Side-chain changes in a minibinder against a transcriptional regulator

The target was a transcriptional regulator, possibly a single domain of it, and the site was a largely helical surface where a hydrophobic patch lay among basic residues.

Target sequence: MPEAPPPAPTGDELLKVLSALGNPHRMRIVAALMESRNYVSALARLIGMGRPLLHMHLQRLEAAGLVAGTLEVAEDGKTVKYFDVTPFFYELTPRVVAQAAATITDTTETDRTAGRSAKEEAK

Starting binder, 73 residues: QYSIKEAFEYLELLFEYNKEEYYSDETLEFFKKELKKFLEENGINGFKSKEELIDTMIKFMEKMAKKYKELKQ

A model of the two together, with the target as the first chain:
Amino acid sequence: MPEAPPPAPTGDELLKVLSALGNPHRMRIVAALMESRNYVSALARLIGMGRPLLHMHLQRLEAAGLVAGTLEVAEDGKTVKYFDVTPFFYELTPRVVAQAAATITDTTETDRTAGRSAKEEAK
Amino acid sequence: QYSIKEAFEYLELLFEYNKEEYYSDETLEFFKKELKKFLEENGINGFKSKEELIDTMIKFMEKMAKKYKELKQ
């Protein structure tokens, strides 16, 4: 049987991915790269964004594993970095989010007061 | 953990990667002064992650992009 379920992301991984995609410019960058892989100057012209700003958005996407750069030698002998989307896949359900949240490390370790939820209704 | 010193280092690196197109030493010093003001106005003393640092710098550079367009005259 079946489908190979995707491995569940850690909370830190999921947070990184969601924060990287939670920006309209970065969503548009991913869409543009889905049409064709591209190098930064051409992508900047296509999107209408300055290169320094595009560079920073690409760093965010690359750090989250959503795009990848590849060095290629152009005809003039200079190296050009092409970006393409990775074959990423993330299933988002309440269960996946809840399981991921339990593994987040950017919160100070605080003991969870597990019995609190039922009592908070009494306010 | 990232300090505000690393935000300035990131700005310097960004200028280095793009210096052939738009930026001079005078422009970098102007951006540093504006970055200091931006961080103070927003109460930013550090960053929890590289991503938070980059996001802060993106917001800053978007603000500066309006000002920088005037240099194309």

Initially, helices 1 and 3 of the binder and the loop after helix 1 covered target Pro52, Leu53 and Met56, with salt bridges to target Lys16, Arg51 and Arg60. All structures and binding outcomes here were computational predictions, not measurements. Each variant was compared with the baseline, the best design up to that point. Residues are the binder's unless assigned to the target.

1. Y10V, E21Y and E51Y replaced Tyr10 (helix 1), which touched target Met56 and Gln59, and Glu21 (loop) and Glu51 (helix 3), which paired with target Arg51 and Lys16, respectively. Per the model, binding moved sharply downward. No reliable pose emerged; lost salt bridges may have contributed, but no change was isolated.

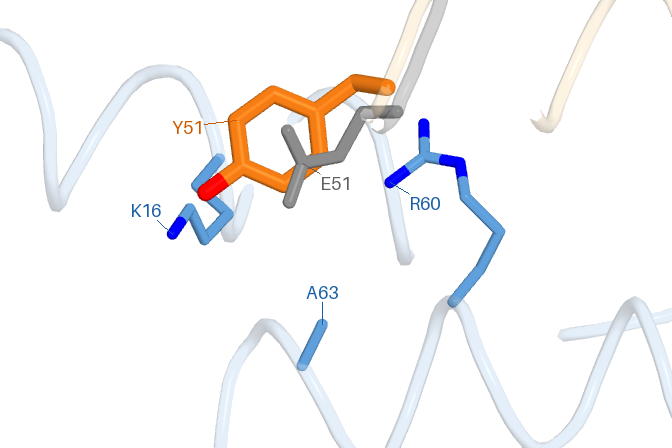
E51Y near target Lys16, Arg60 and Ala63, with the variant laid onto the earlier pose (old side chain gray, new orange, target blue). Dashes in these pictures mark polar contacts in a single prediction; a bond that most other predictions lack is treated as absent in the text.

2. L14A shortened a helix 1 leucine resting on target Pro52 and Met56. The model suggested higher affinity, and this variant became the baseline. Ala14 only grazed those residues, while Met57 reached target Met56 and Met61 reached target Leu53. Less bulk probably let helix 3 settle onto the patch.

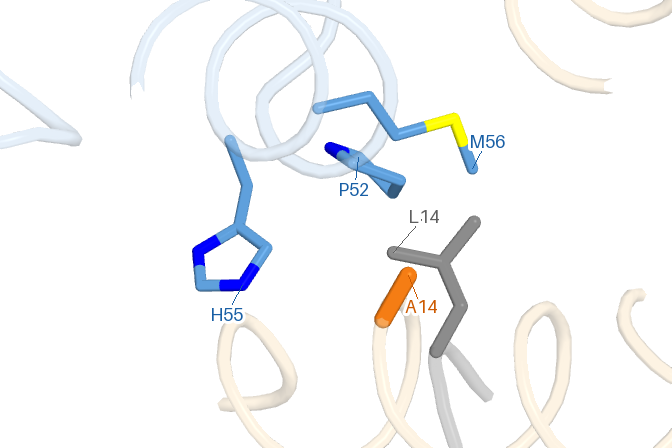
L14A beside target Pro52, His55 and Met56.

3. N18D, Y23K and E51S altered Asn18 and Tyr23, loop residues on target Pro52 (Asn18 also met target Arg51), and Glu51, now loosely against target Lys16 and Arg60. Predicted binding was much weaker. The binder shifted, and although Asp18 engaged target Ser41 and Arg51, Lys23 found no stable partner. Losing aromatic cover over the proline may have mattered.

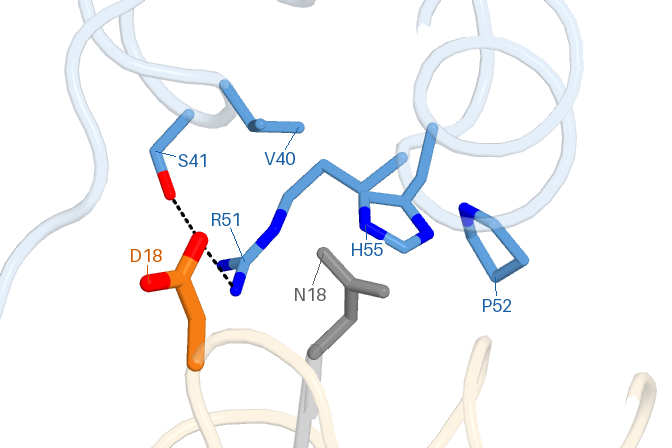
N18D among target Val40, Ser41, Arg51, Pro52 and His55.

4. M61Y replaced a helix 3 methionine lying on target Leu53 and Met56. Carrying it, the design was predicted to be a far weaker binder. It could not be placed reliably; perhaps the rigid ring did not fit where flexible methionine had.

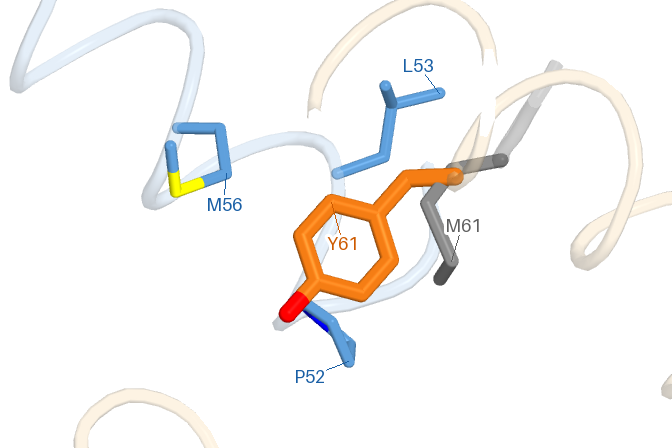
M61Y near target Pro52, Leu53 and Met56.

5. N18D alone changed the loop asparagine that contacted target Arg51 and Pro52. With it included, the binder was expected to outbind the baseline, and the change was kept. Asp18 hydrogen-bonded to the side chain and backbone of target Ser41, the Phe15 backbone bonded to target Arg51, and Lys19 met target Tyr39. The carboxylate probably anchored the loop, implicating the accompanying changes in variant 3.

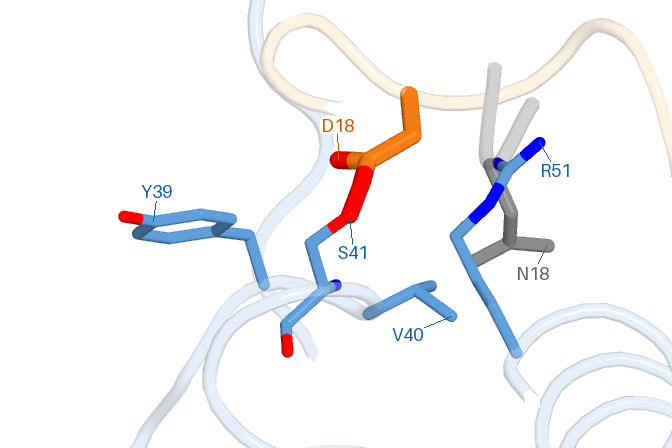
N18D with target Tyr39, Val40, Ser41 and Arg51, the old binder laid onto the new pose.

6. A14E replaced the alanine over target Pro52 and Met56. Modelled binding moved downward. Glu14 hydrogen-bonded to target His55, but Phe15 lost its contacts and Asp18 its bond to the target Ser41 backbone. A longer, charged side chain apparently unsettled its neighbours.

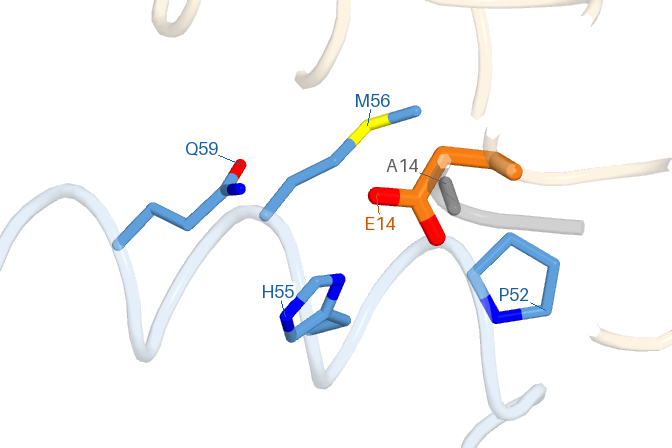
A14E beside target Pro52, His55, Met56 and Gln59.

7. E20Q, K48R and I54V came together. Loop residue Glu20 had engaged target Tyr39, Ser41 and Arg45; Lys48, in a later loop, had no steady partner; and Ile54 (helix 3) lay against target Gln59 and Arg60. The model put affinity far lower. All three replacements merely brushed the target, and Lys19 left target Tyr39 and Val80, suggesting a loosened loop.

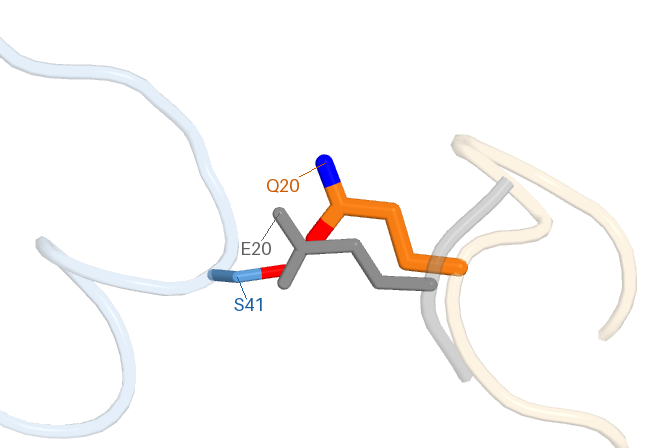
E20Q near target Ser41, the old binder laid onto the new pose.

8. F15V removed a helix 1 ring from target Pro52, at a position whose backbone bonded to target Arg51. Computed binding was much weaker. Val15 scarcely reached the proline and lost the hydrogen bond, so the ring probably also held the backbone in place.

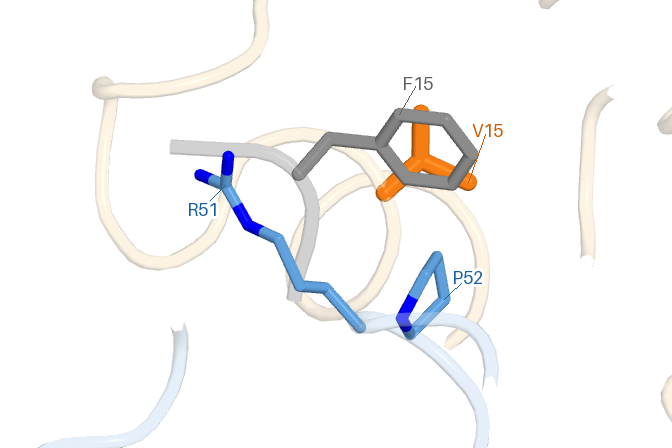
F15V beside target Arg51 and Pro52.

9. E20Q alone neutralized the glutamate that hydrogen-bonded to target Tyr39 and formed a salt bridge with target Arg45. The variant was predicted to be a far weaker binder. Gln20 made only a hydrogen bond to that arginine, and Lys19 again lost its packing. Because the two side chains are similar in size, charge was the likely difference.

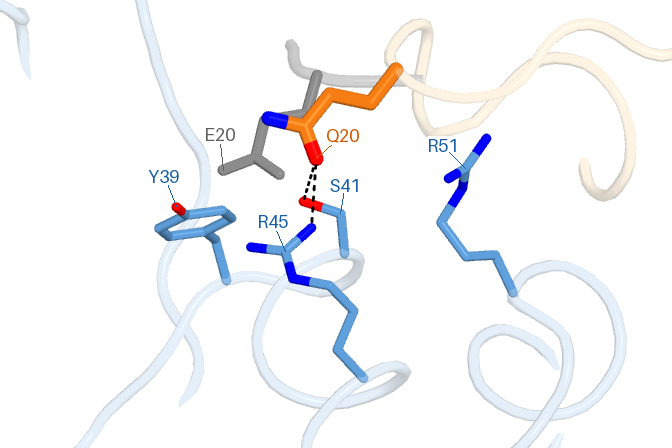
E20Q among target Tyr39, Ser41, Arg45 and Arg51.

10. E20Y put a ring in place of the same glutamate, between target Tyr39 and Arg45. With it, the binder was expected to underperform the baseline. Tyr20 lost the polar bonds but rested against target Tyr39, which may explain a smaller penalty than with glutamine.

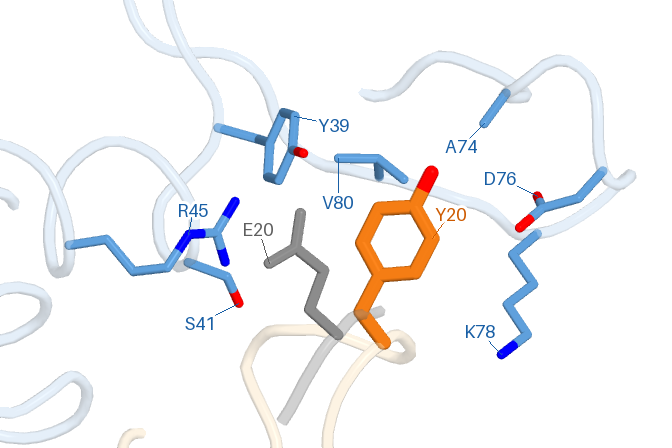
E20Y with target Tyr39, Ser41, Arg45, Ala74, Asp76, Lys78 and Val80.

11. F15E, E21Y and I54S changed side chains lying on target Pro52, Arg51 and Arg60, respectively. Per the model, binding fell steeply. The pose moved, Glu15 had no stable contact, and Tyr21 and Ser54 made only glancing ones. Losing Phe15 could have sufficed, given variant 8.

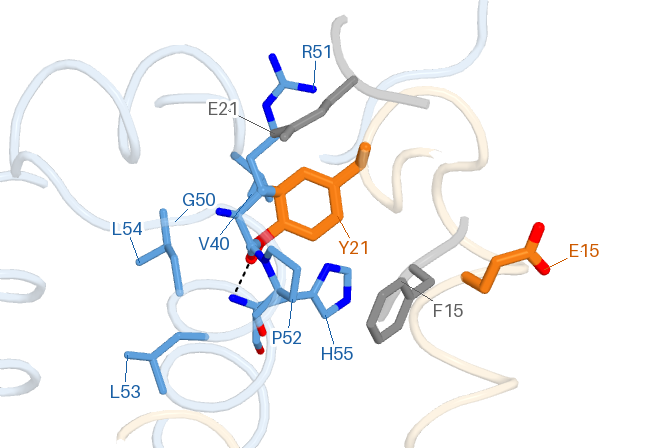
E21Y and F15E with target Val40, Gly50, Arg51, Pro52, Leu53, Leu54 and His55.

12. E6D, L28V and A65E altered helices 1, 2 and 3, at positions lacking steady target contact. The model suggested higher affinity, and all three were carried forward. Asp6 and Val28 stayed off the interface, whereas Glu65 hydrogen-bonded to the backbone of target Gly50 and lay against target Leu53. This extension of the interface was the likeliest cause, though it was not tested alone.

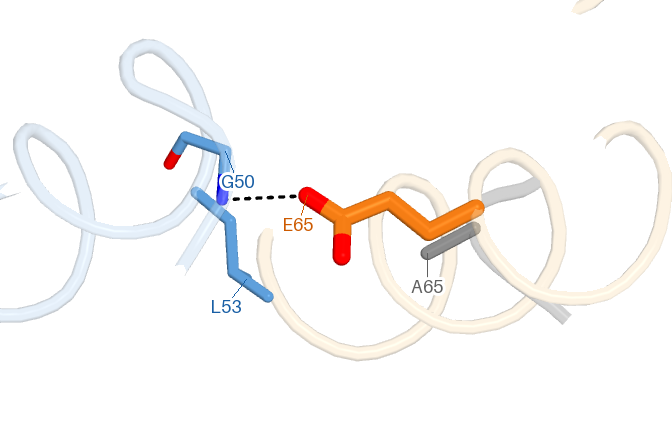
A65E beside target Gly50 and Leu53.

13. D55E lengthened the helix 3 aspartate paired with target Arg60. Predicted binding was weaker. Glu55 kept that salt bridge and added one to target Arg26, so the contacts did not explain the loss.

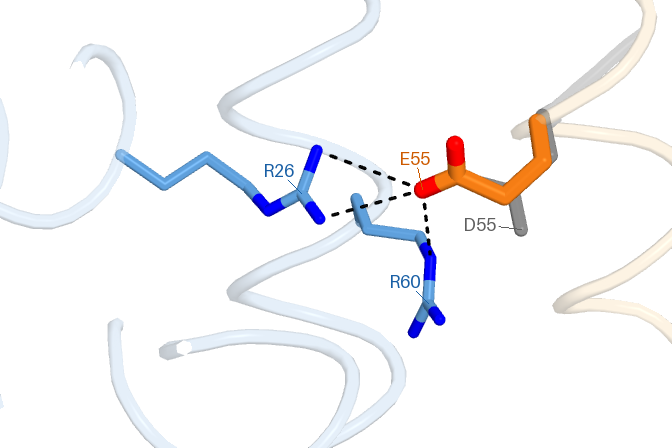
D55E with target Arg26 and Arg60.

14. A14Y, E16W and E20V replaced Ala14 on the hydrophobic patch, loop residue Glu16, whose backbone bonded to target Arg51, and Glu20, the partner of target Arg45. Carrying these, the design was modelled as a far weaker binder. Tyr14 contacted target Pro52, His55, Met56 and Gln59, but the binder shifted and Trp16 and Val20 were largely disengaged. Crowding at position 14 and the lost Glu20 charge were both plausible causes.

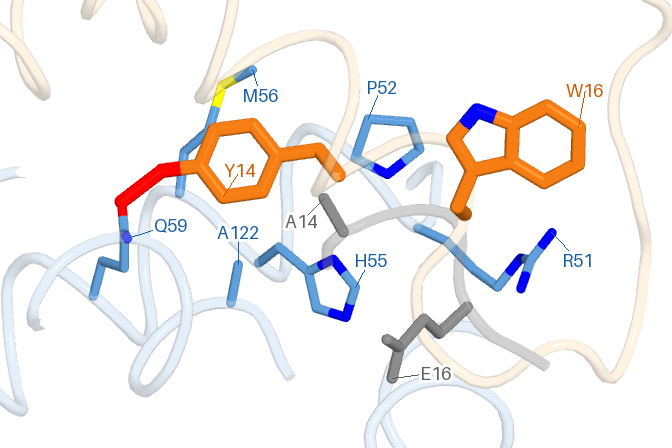
A14Y and E16W with target Arg51, Pro52, His55, Met56, Gln59 and Ala122.

15. E16V, K19V and K48R changed Glu16 at target Arg51, Lys19 on target Tyr39 and Val80, and Lys48, now near target Glu109 and Arg112. The binder was expected to fall short of the baseline. Val19 preserved the packing and Arg48 paired with target Asp111, but positions 15 and 16 lost their backbone bonds to target Arg51, which perhaps outweighed the gain.

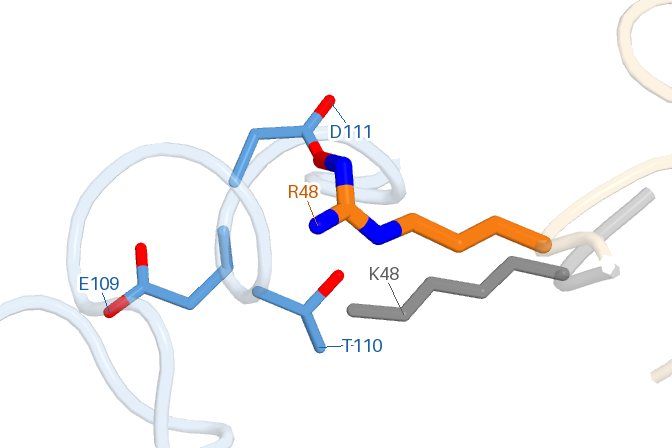
K48R near target Glu109, Thr110 and Asp111.

16. E16R reversed the charge of a residue bonded to target Arg51 through its backbone. Modelled binding moved neither up nor down appreciably, and Glu16 was retained. Arg16 had no steady contact, while Tyr10 gained target Met56 and Tyr17 gained target Val40 and His55. The lost bond was apparently dispensable or compensated.

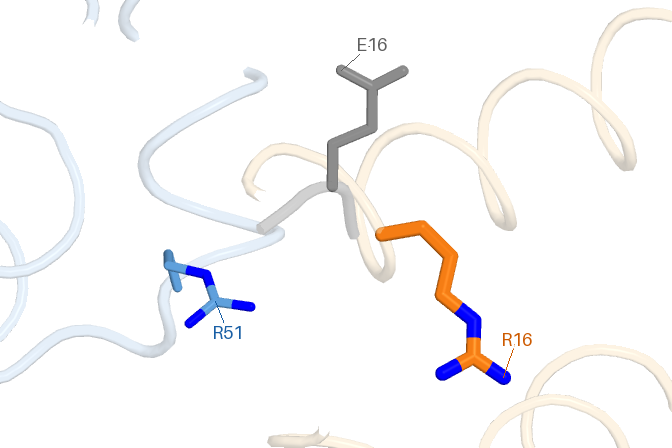
E16R near target Arg51.

17. F15I, Y23W and M57I replaced both aromatic residues at target Arg51 and Pro52, and a helix 3 methionine on target Met56. The model left affinity far lower than before. Ile57 kept its contact, but Ile15 disengaged, Trp23 hardly reached the proline, and Asp18 lost its bonds to target Ser41 in a shifted pose. Removal of Phe15 was again a likely contributor.

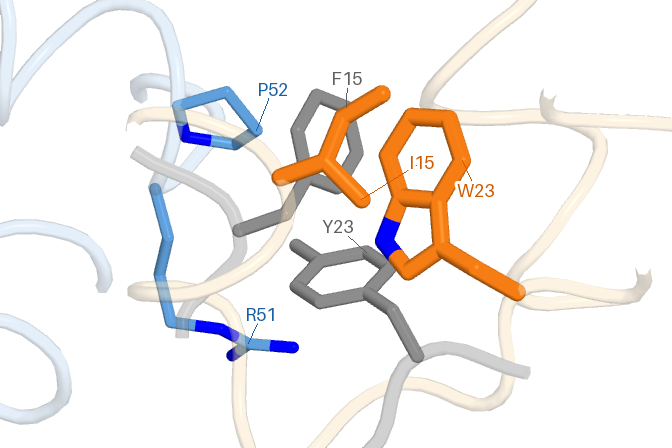
Y23W and F15I beside target Arg51 and Pro52.

18. K59A trimmed a helix 3 lysine that had no stable target contact. Predicted binding was about the same, and the change was not kept. Ala59 also made none, consistent with a position outside the interface.

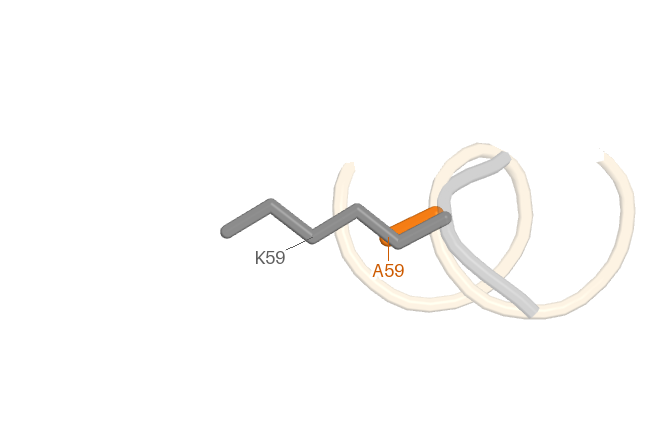
K59A, with no target residue close enough to be drawn.

19. E21D shortened the loop glutamate that held target Arg51 by a salt bridge and a backbone hydrogen bond. The variant was predicted to bind much like the baseline, which stood. Asp21 had no steady contact, so the contacts did not explain the tolerance; other loop residues may have held the arginine sufficiently.

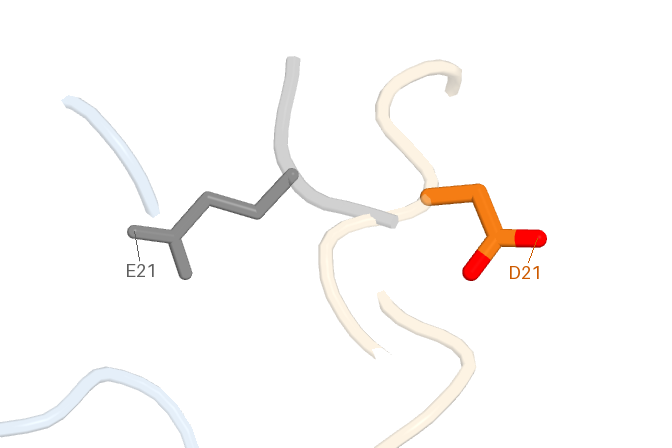
E21D, the old binder laid onto the new pose, with no target residue close enough to be drawn.

The best design was variant 12, carrying E6D, L14A, N18D, L28V and A65E. Its predicted binding was far stronger than that of the start, and its interface was modelled with confidence.

Final sequence: QYSIKDAFEYLELAFEYDKEEYYSDETVEFFKKELKKFLEENGINGFKSKEELIDTMIKFMEKMEKKYKELKQ

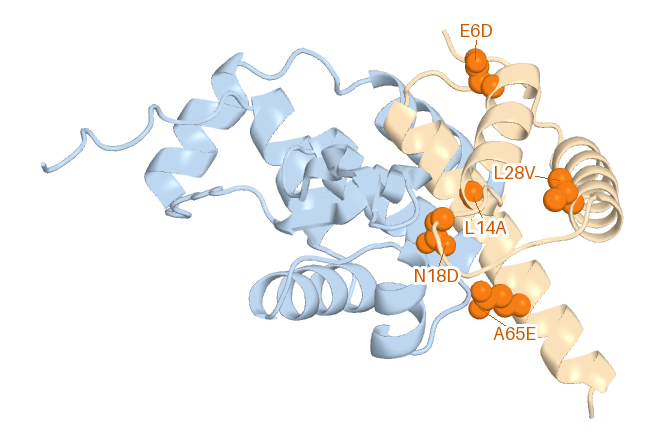
The final complex, with the target pale blue, the binder pale orange and side chains that differ from the start as orange spheres.

The predictions favored hydrophobic cover over target Pro52, Leu53 and Met56: a small alanine at binder position 14, phenylalanine at 15 and flexible methionine at 61, supported by Tyr23, Met57 and Ile58, which were not tested singly. Around this patch they favored acidic side chains, namely Asp18 at target Ser41 and Arg51, Glu20 at target Tyr39 and Arg45, Asp55 at target Arg60, and probably Glu65 at target Gly50. Positions 16, 21 and 59 tolerated the single changes tried. The predictions disfavored larger residues at 14, loss of the ring at 15, loss of the charge at 20, a longer acid at 55 and tyrosine at 61, even where the replacement made new contacts of its own.